# Reading a nanobody interface on a MerR family protein

The surface this nanobody covers is mostly helical, with a short strand and loop at one edge, and it mixes hydrophobic side chains with charged ones. It belongs to a MerR HTH family regulatory protein from Bacteroidota, possibly a single domain of it.

Target sequence: MESLEMIPADEFCLHHNIEISFIYSLRDSGLLEVVASEERLFVPIEQLAHLEKLARLHFNLNINLEGLETINHLLDKINEMQHHIVHLSNRLKRYEDMS

Starting nanobody: QVQLQESGGGLVQAGGSLRLSCAASGSTDNIFLMGWYRQAPGKQRELVAAILSSGFIYYANSVKGRFTISRDNAANTVYLQMNSLKPEDTAVYYCNVIISPLFGPPQRYWGQGTQVTVSS

The two are predicted to dock like this:
């Protein structure tokens, strides 16, 4: 069975003028999930959009790796807060419907 | 919300050619990937070819050299030119689009599928 949803990282990097070391840095920082197989690195298709966004932030906006980590952490926090707001709103609605 | 309209499938003899097309409409800003998957009876759906907004192109090994993916950015339409068709290429072919907004998770959309049948 082929790995049907993975793209070779080296081919992606060559086309996008990205050094493969950037991919390793993202992996080591936990910002990108990648798969190693037979001494090649592969990026799952569902991770490519995320990788493309991180590359734009880094290369086009000069955001360093620490900044990417901070941005990712802040976005996770915003998502948690949004989930909490929805949860509280649903609880309030149930209370109002019970009265 | 994205609607996908596929066309171009059908019956063809081995060695023949078909051209699939898929037009995306609706909220088509931020298309990241357009591509084709296929599913033969009793098998898992598999990626055949994809083209990214950057111009990067991927092909499954089983179709390299025989299939060519291309897109018309103005029409938000992706094409799959299938040459030298084999009975093993018989499957339902599905258009796939991934939208990647700047702020938010990627969103994947599927077409209804078009049957390709290659007779010996």

Residues are numbered sequentially along each chain, not by an antibody scheme. All structures and binding effects here are model predictions, and experiments could show something different. Each candidate carries mutations in the nanobody and is compared with the baseline, the best design so far.

## The CDR2 aromatics and CDR3

Q: In CDR2, Phe56 lies against target Ile7, Glu11, Phe12, His15 and His16, and Tyr58 against target Ile7 and Pro8. What does Phe56Val+Tyr58Val do?

A: The candidate is predicted to bind more weakly, and it has no reliable placement on the target. Valines probably cannot cover the surface that two rings do, though neither mutation can be blamed alone.

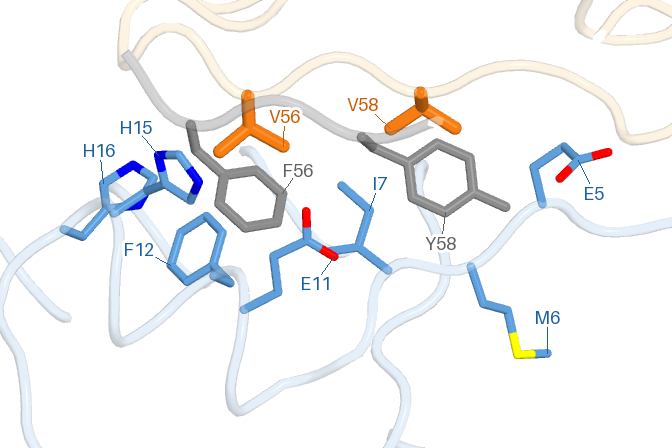
Phe56Val+Tyr58Val near target Ile7, Glu11, Phe12, His15 and His16, with old side chains gray, new ones orange and target residues blue. Dashes in these pictures mark polar contacts in a single prediction; a bond that most other predictions lack is treated as absent in the text.

Q: The backbone of CDR3 Leu102 hydrogen-bonds to target Lys53. How does Leu102Pro fare?

A: It is predicted to bind more tightly and becomes the baseline. Pro102 only grazes Lys53, so contacts do not explain the gain. Proline restricts backbone motion and may hold the loop in a useful shape.

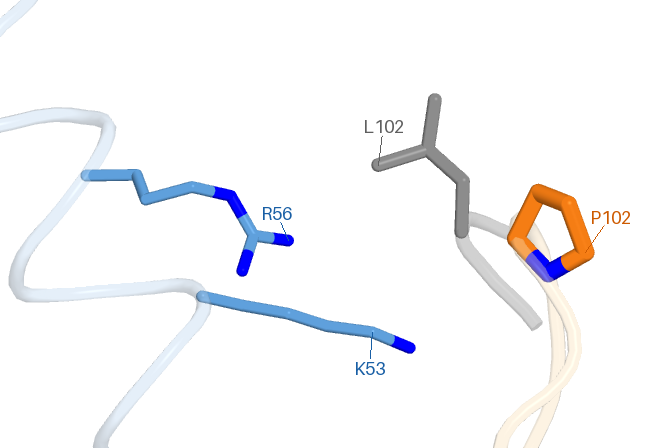
Leu102Pro beside target Lys53 and Arg56.

Q: Arg108 in CDR3 brushes target Glu5, Ile45 and Glu46. What follows from Arg108Thr?

A: Predicted binding is essentially unchanged, so the baseline stays. Thr108 makes no lasting contact, while the backbone of binder Gly104 gains a hydrogen bond to target Lys53. The arginine seems to contribute little.

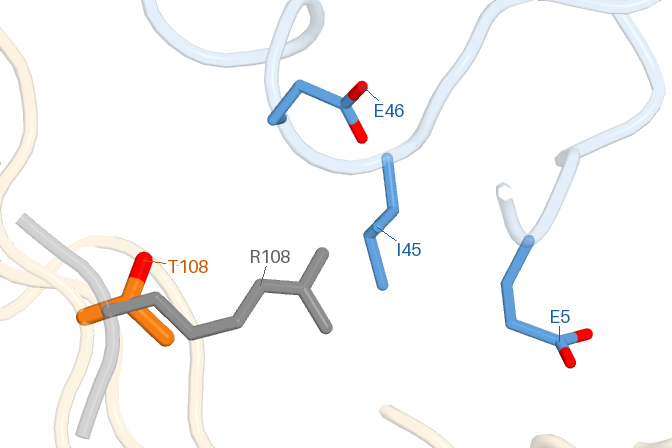
Arg108Thr with target Glu5, Ile45 and Glu46.

## Around the three loops

Q: Phe32 in CDR1 rests on target Leu48, Ala49 and Glu52. What happens with Phe32Tyr?

A: The candidate is predicted to bind about as tightly and is set aside. Tyr32 keeps the packing and adds hydrogen bonds to target Glu52 and the backbone of target Leu48. These may only repay the cost of taking a hydroxyl out of water.

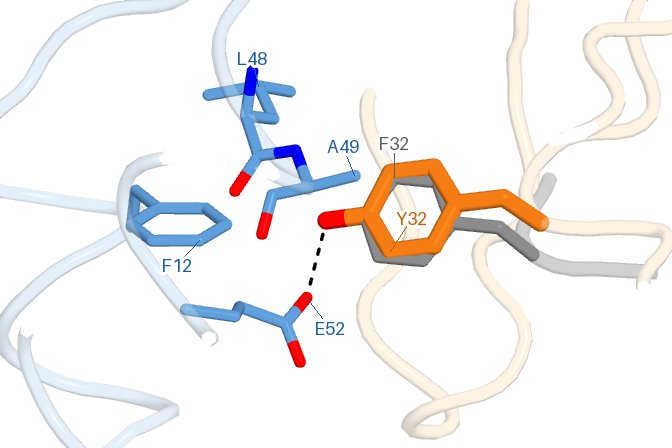
Phe32Tyr among target Phe12, Leu48, Ala49 and Glu52.

Q: CDR3 Pro101 hydrogen-bonds through its backbone to target Lys53. Does Pro101Leu change anything?

A: Predicted binding stays level, and Pro101 remains. Leu101 keeps the bond, as a backbone contact can with a different side chain. Binder Ser100 loses its own hydrogen bond to Lys53 at no evident cost.

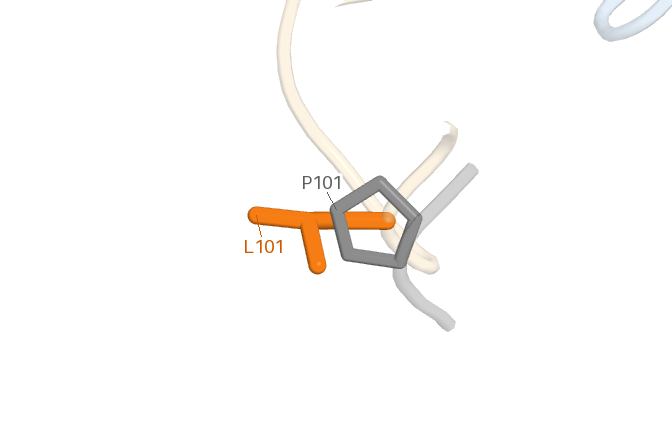
Pro101Leu, with no target residue near enough to draw.

Q: Binder Tyr58 sits against target Ile7 and Pro8. What about Tyr58His?

A: This candidate is predicted to bind more tightly, and His58 is carried forward. It packs against the same pair, so the contacts leave the gain unexplained. A smaller polar ring may better suit a spot bordered by target Glu11.

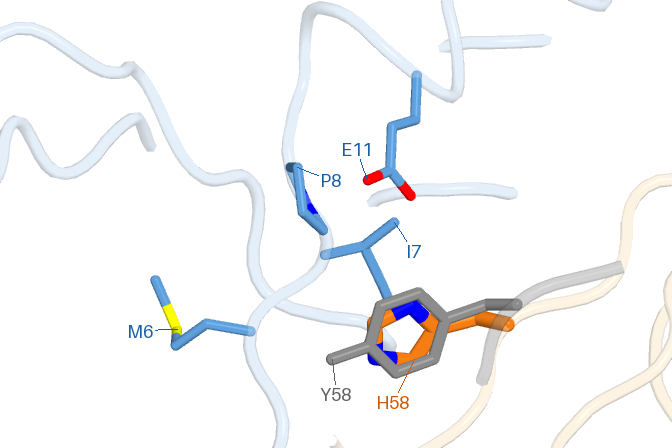
Tyr58His next to target Met6, Ile7, Pro8 and Glu11.

Q: In this baseline, binder Arg108 forms a salt bridge with target Glu5. What is the effect of Arg108Asn?

A: There is no appreciable change in predicted binding, and the baseline holds. Asn108 has no persistent target contact. The bridge may be worth little because water competes well for exposed charges.

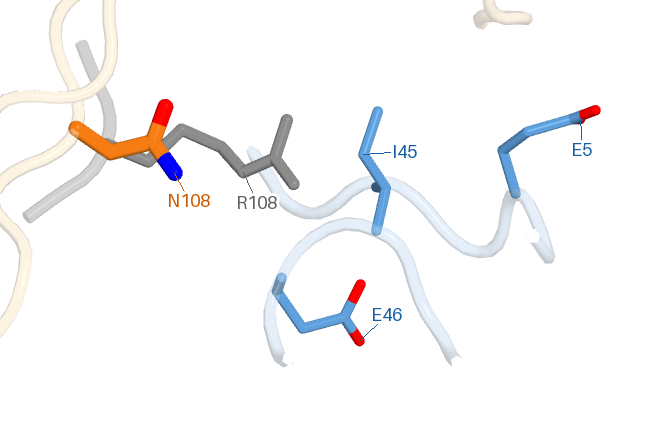
Arg108Asn with target Glu5, Ile45 and Glu46.

## The base of CDR2

Q: Binder Leu52 leans on target Phe12. Where does Leu52Ala lead?

A: Predicted binding is much the same, so the mutation is not kept. Ala52 just reaches target Glu52. Binder Ser54 and Phe56 leave target His16, Ser54 bonds to target Glu52, Phe56 meets target Leu48, and binder His58 bonds to target Glu11. The gains and losses appear to cancel.

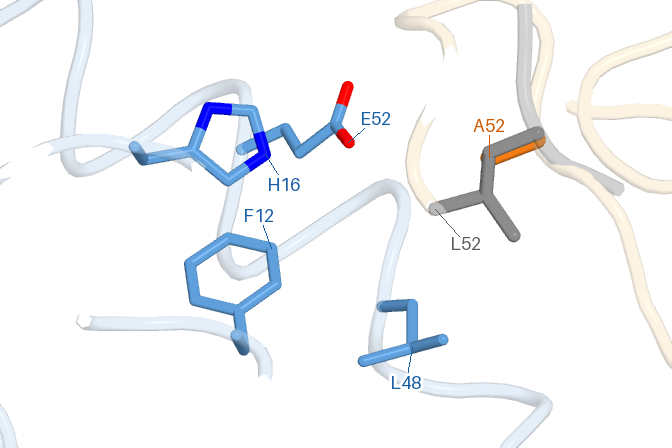
Leu52Ala among target Phe12, His16, Leu48 and Glu52.

Q: Binder Ala50 makes only faint contact with target Ile45. How does Ala50Arg do?

A: It is predicted to bind far more weakly, with no dependable binding arrangement, and is dropped. A long, charged side chain probably finds no room beside this hydrophobic patch. Faint contact need not mean spare space.

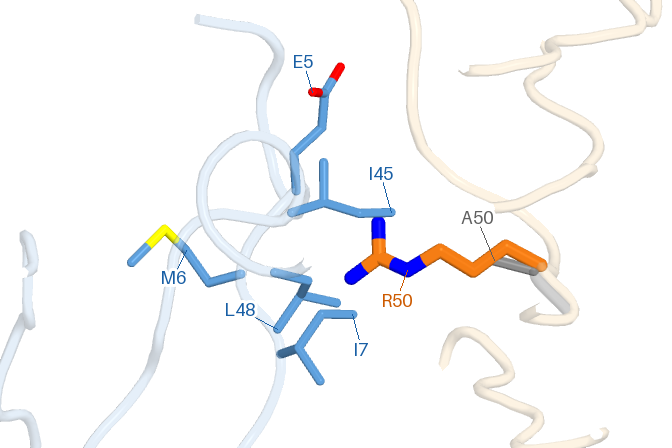
Ala50Arg laid onto the baseline's pose, near target Met6, Ile7, Ile45 and Leu48.

## Ser100 and the CDR2 turn

Q: In CDR3, Ser100 hydrogen-bonds to target Lys53, which Gly104 touches lightly. What comes of Ser100Lys+Gly104Ser?

A: Weaker binding is predicted, and the baseline stands. Lys100 meets target Ala49 and brings positive charge near Lys53, while Ser104 skims target Gln82. Binder Phe32 loses its packing against target Glu52, and CDR2 contacts rearrange. Crowding and repulsion are plausible causes, but the two mutations cannot be separated.

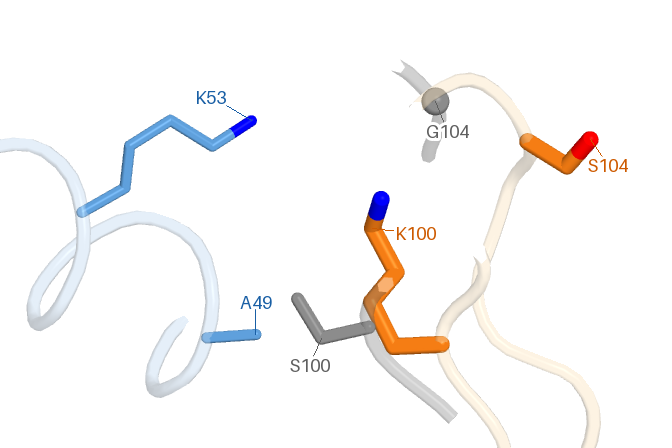
Ser100Lys+Gly104Ser with target Ala49 and Lys53.

Q: CDR2 Gly55 grazes target His15, and binder Ser100 bonds to target Lys53. What does Gly55Ser+Ser100Thr bring?

A: The pair is predicted to bind more weakly and is discarded. Ser55 still only grazes His15, and Thr100 trades the Lys53 bond for packing against target Ala49. The nanobody shifts, taking its Tyr37 off target Glu5 and its Ser54 off target His16. Added bulk at either position could be responsible.

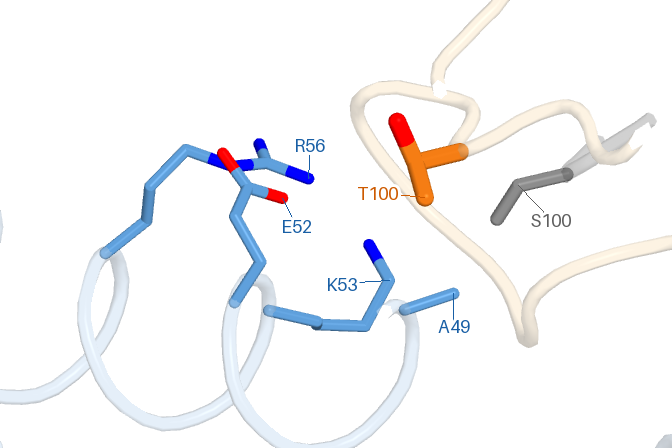
Ser100Thr near target Ala49, Glu52, Lys53 and Arg56.

Q: Binder Phe32 covers target Leu48, Ala49 and Glu52, while binder Ser54 touches and hydrogen-bonds to target His16. How about Phe32Trp+Ser54Tyr?

A: This candidate is predicted to bind far more weakly and goes no further. Trp32 keeps the same partners. Tyr54 lies against target Phe12, His15 and His16, with a backbone hydrogen bond to His15. However, the pose moves, and binder Phe56 loses Phe12 and His15. One or both larger side chains may displace packing that matters more.

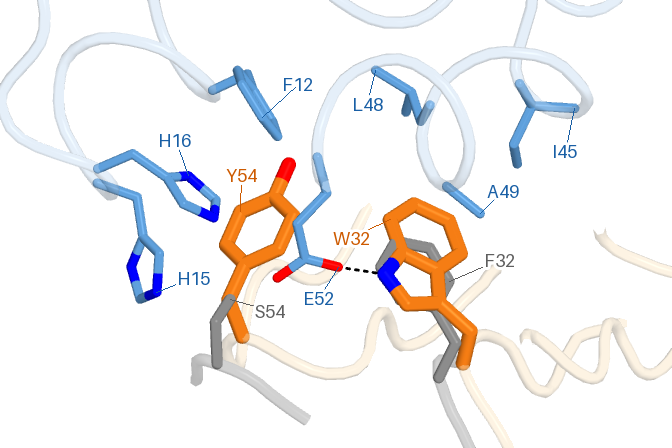
Phe32Trp+Ser54Tyr with target Phe12, His15, His16, Leu48, Ala49 and Glu52.

Q: Binder Ser100 has its hydrogen bond to target Lys53. What does Ser100Tyr do alone?

A: It is predicted to bind more weakly, so serine stays. Tyr100 presses on target Ala49, the Lys53 bond goes, and CDR2 contacts rearrange. Pro101Leu loses that bond without penalty, so size is the likelier explanation: every replacement tried at position 100 is larger and meets Ala49.

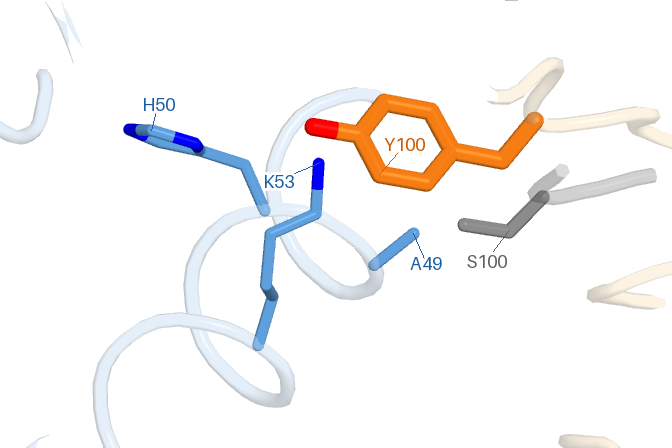
Ser100Tyr beside target Ala49, His50 and Lys53.

## The surface around target Glu52 and Glu46

Q: Binder Leu52 still rests against target Phe12. What is the result of Leu52Thr?

A: Tighter binding is predicted, making this the new baseline. Thr52 lightly touches target Glu52. Binder Ser54, Phe56 and His58 gain contacts with target Glu52, Leu48 and Glu11 respectively, while packing on target His16 is lost. Alanine causes much the same rearrangement without benefit, so these contacts cannot be the whole reason. Threonine's intermediate size or its hydroxyl may suit the nearby glutamate.

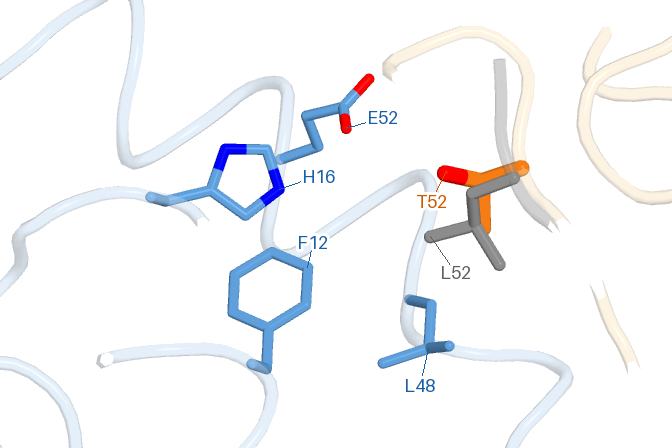
Leu52Thr among target Phe12, His16, Leu48 and Glu52.

Q: The ring of binder Phe32 spans target Leu48, Ala49 and Glu52. What happens with Phe32Asp?

A: The candidate is predicted to bind more weakly and is not adopted. Asp32 retains only Ala49, and binder Ser100 and Pro101 lose their bonds to target Lys53, although some contacts form elsewhere. Aspartate gives up hydrophobic coverage and is probably repelled by target Glu52.

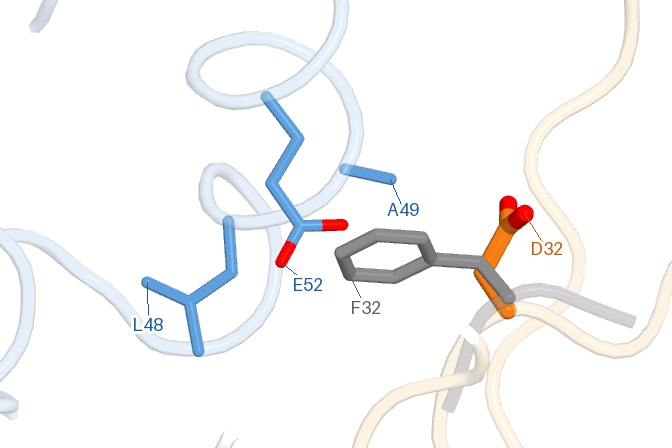
Phe32Asp with target Leu48, Ala49 and Glu52.

Q: Binder Phe32 has those same partners, and CDR3 Pro106 sits against target Glu46. How does Phe32Tyr+Pro106Gln fare?

A: It is predicted to bind more tightly, and both mutations join the baseline. Tyr32 again adds hydrogen bonds to target Glu52 and the target Leu48 backbone. Gln106 bonds to the backbone of Glu46, while binder Ile98 leaves target Ile45. Phe32Tyr alone is neutral on an earlier baseline, so the gain could come from Gln106, from the pair, or from tyrosine in its altered surroundings.

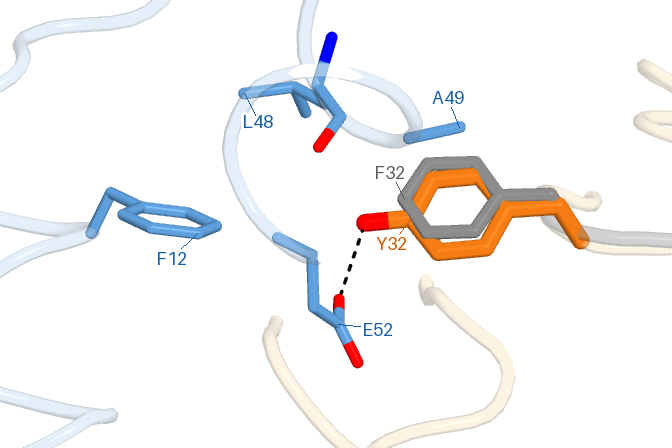
Phe32Tyr among target Phe12, Leu48, Ala49 and Glu52.

Q: Binder Arg108 now forms salt bridges with target Glu5 and Glu46. What does Arg108Lys do?

A: Predicted binding is about equal, and arginine remains. Lys108 bridges only to Glu46, and the backbone of binder Leu47 gains a hydrogen bond to Glu5. As with threonine and asparagine, the position appears tolerant.

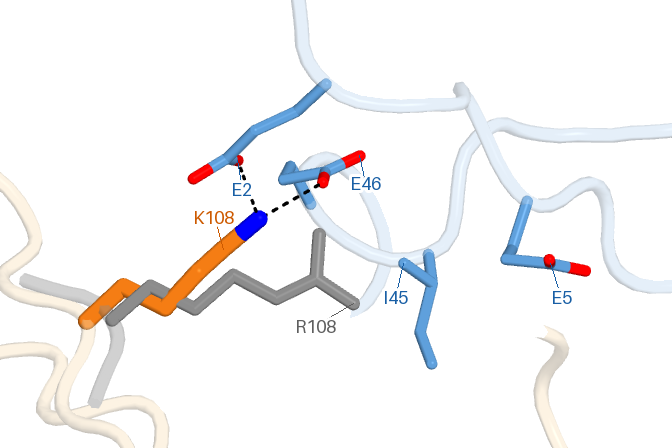
Arg108Lys near target Glu2, Glu5, Ile45 and Glu46.

## What this surface asks of a binder

The best design combines Phe32Tyr, Leu52Thr, Tyr58His, Leu102Pro and Pro106Gln. It is predicted to bind far more tightly than the starting nanobody, with a confidently modelled interface.

Final nanobody: QVQLQESGGGLVQAGGSLRLSCAASGSTDNIYLMGWYRQAPGKQRELVAAITSSGFIHYANSVKGRFTISRDNAANTVYLQMNSLKPEDTAVYYCNVIISPPFGPQQRYWGQGTQVTVSS

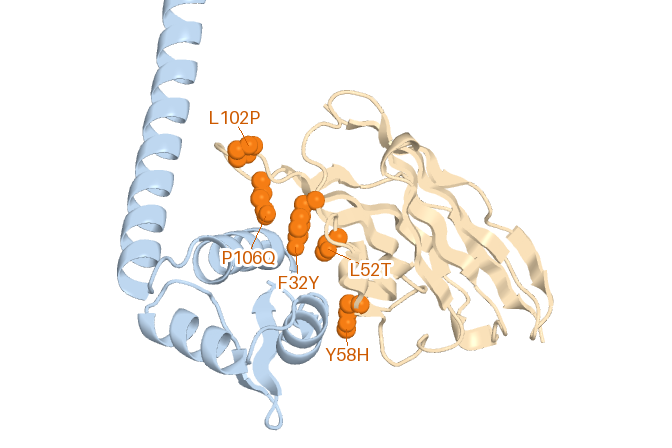
The final complex, with the target pale blue, the binder pale orange and side chains that differ from the start as orange spheres.

The predictions favor rings over the target's hydrophobic patches. Binder Phe56 covers target Ile7, Phe12, His15 and Leu48. Binder His58 packs against target Ile7 and Pro8 and bonds to target Glu11, which also pairs with binder Lys64. Binder position 32 suits phenylalanine or tyrosine over target Leu48, Ala49 and Glu52. Binder Leu33 and Leu47 meet target Ile45, and binder Phe103 reaches target Leu75.

Between these patches, the models favor small polar binder residues: threonine at 52, serine at 54 for target Glu52, and serine at 100 facing target Lys53. In CDR3 they prefer proline at 102, and glutamine at 106 in the company of Tyr32, while the charge at 108 seems optional.

They argue against arginine at binder position 50, aspartate at 32 and added bulk at 100, and against shrinking 56 and 58 together or enlarging 32 and 54 together.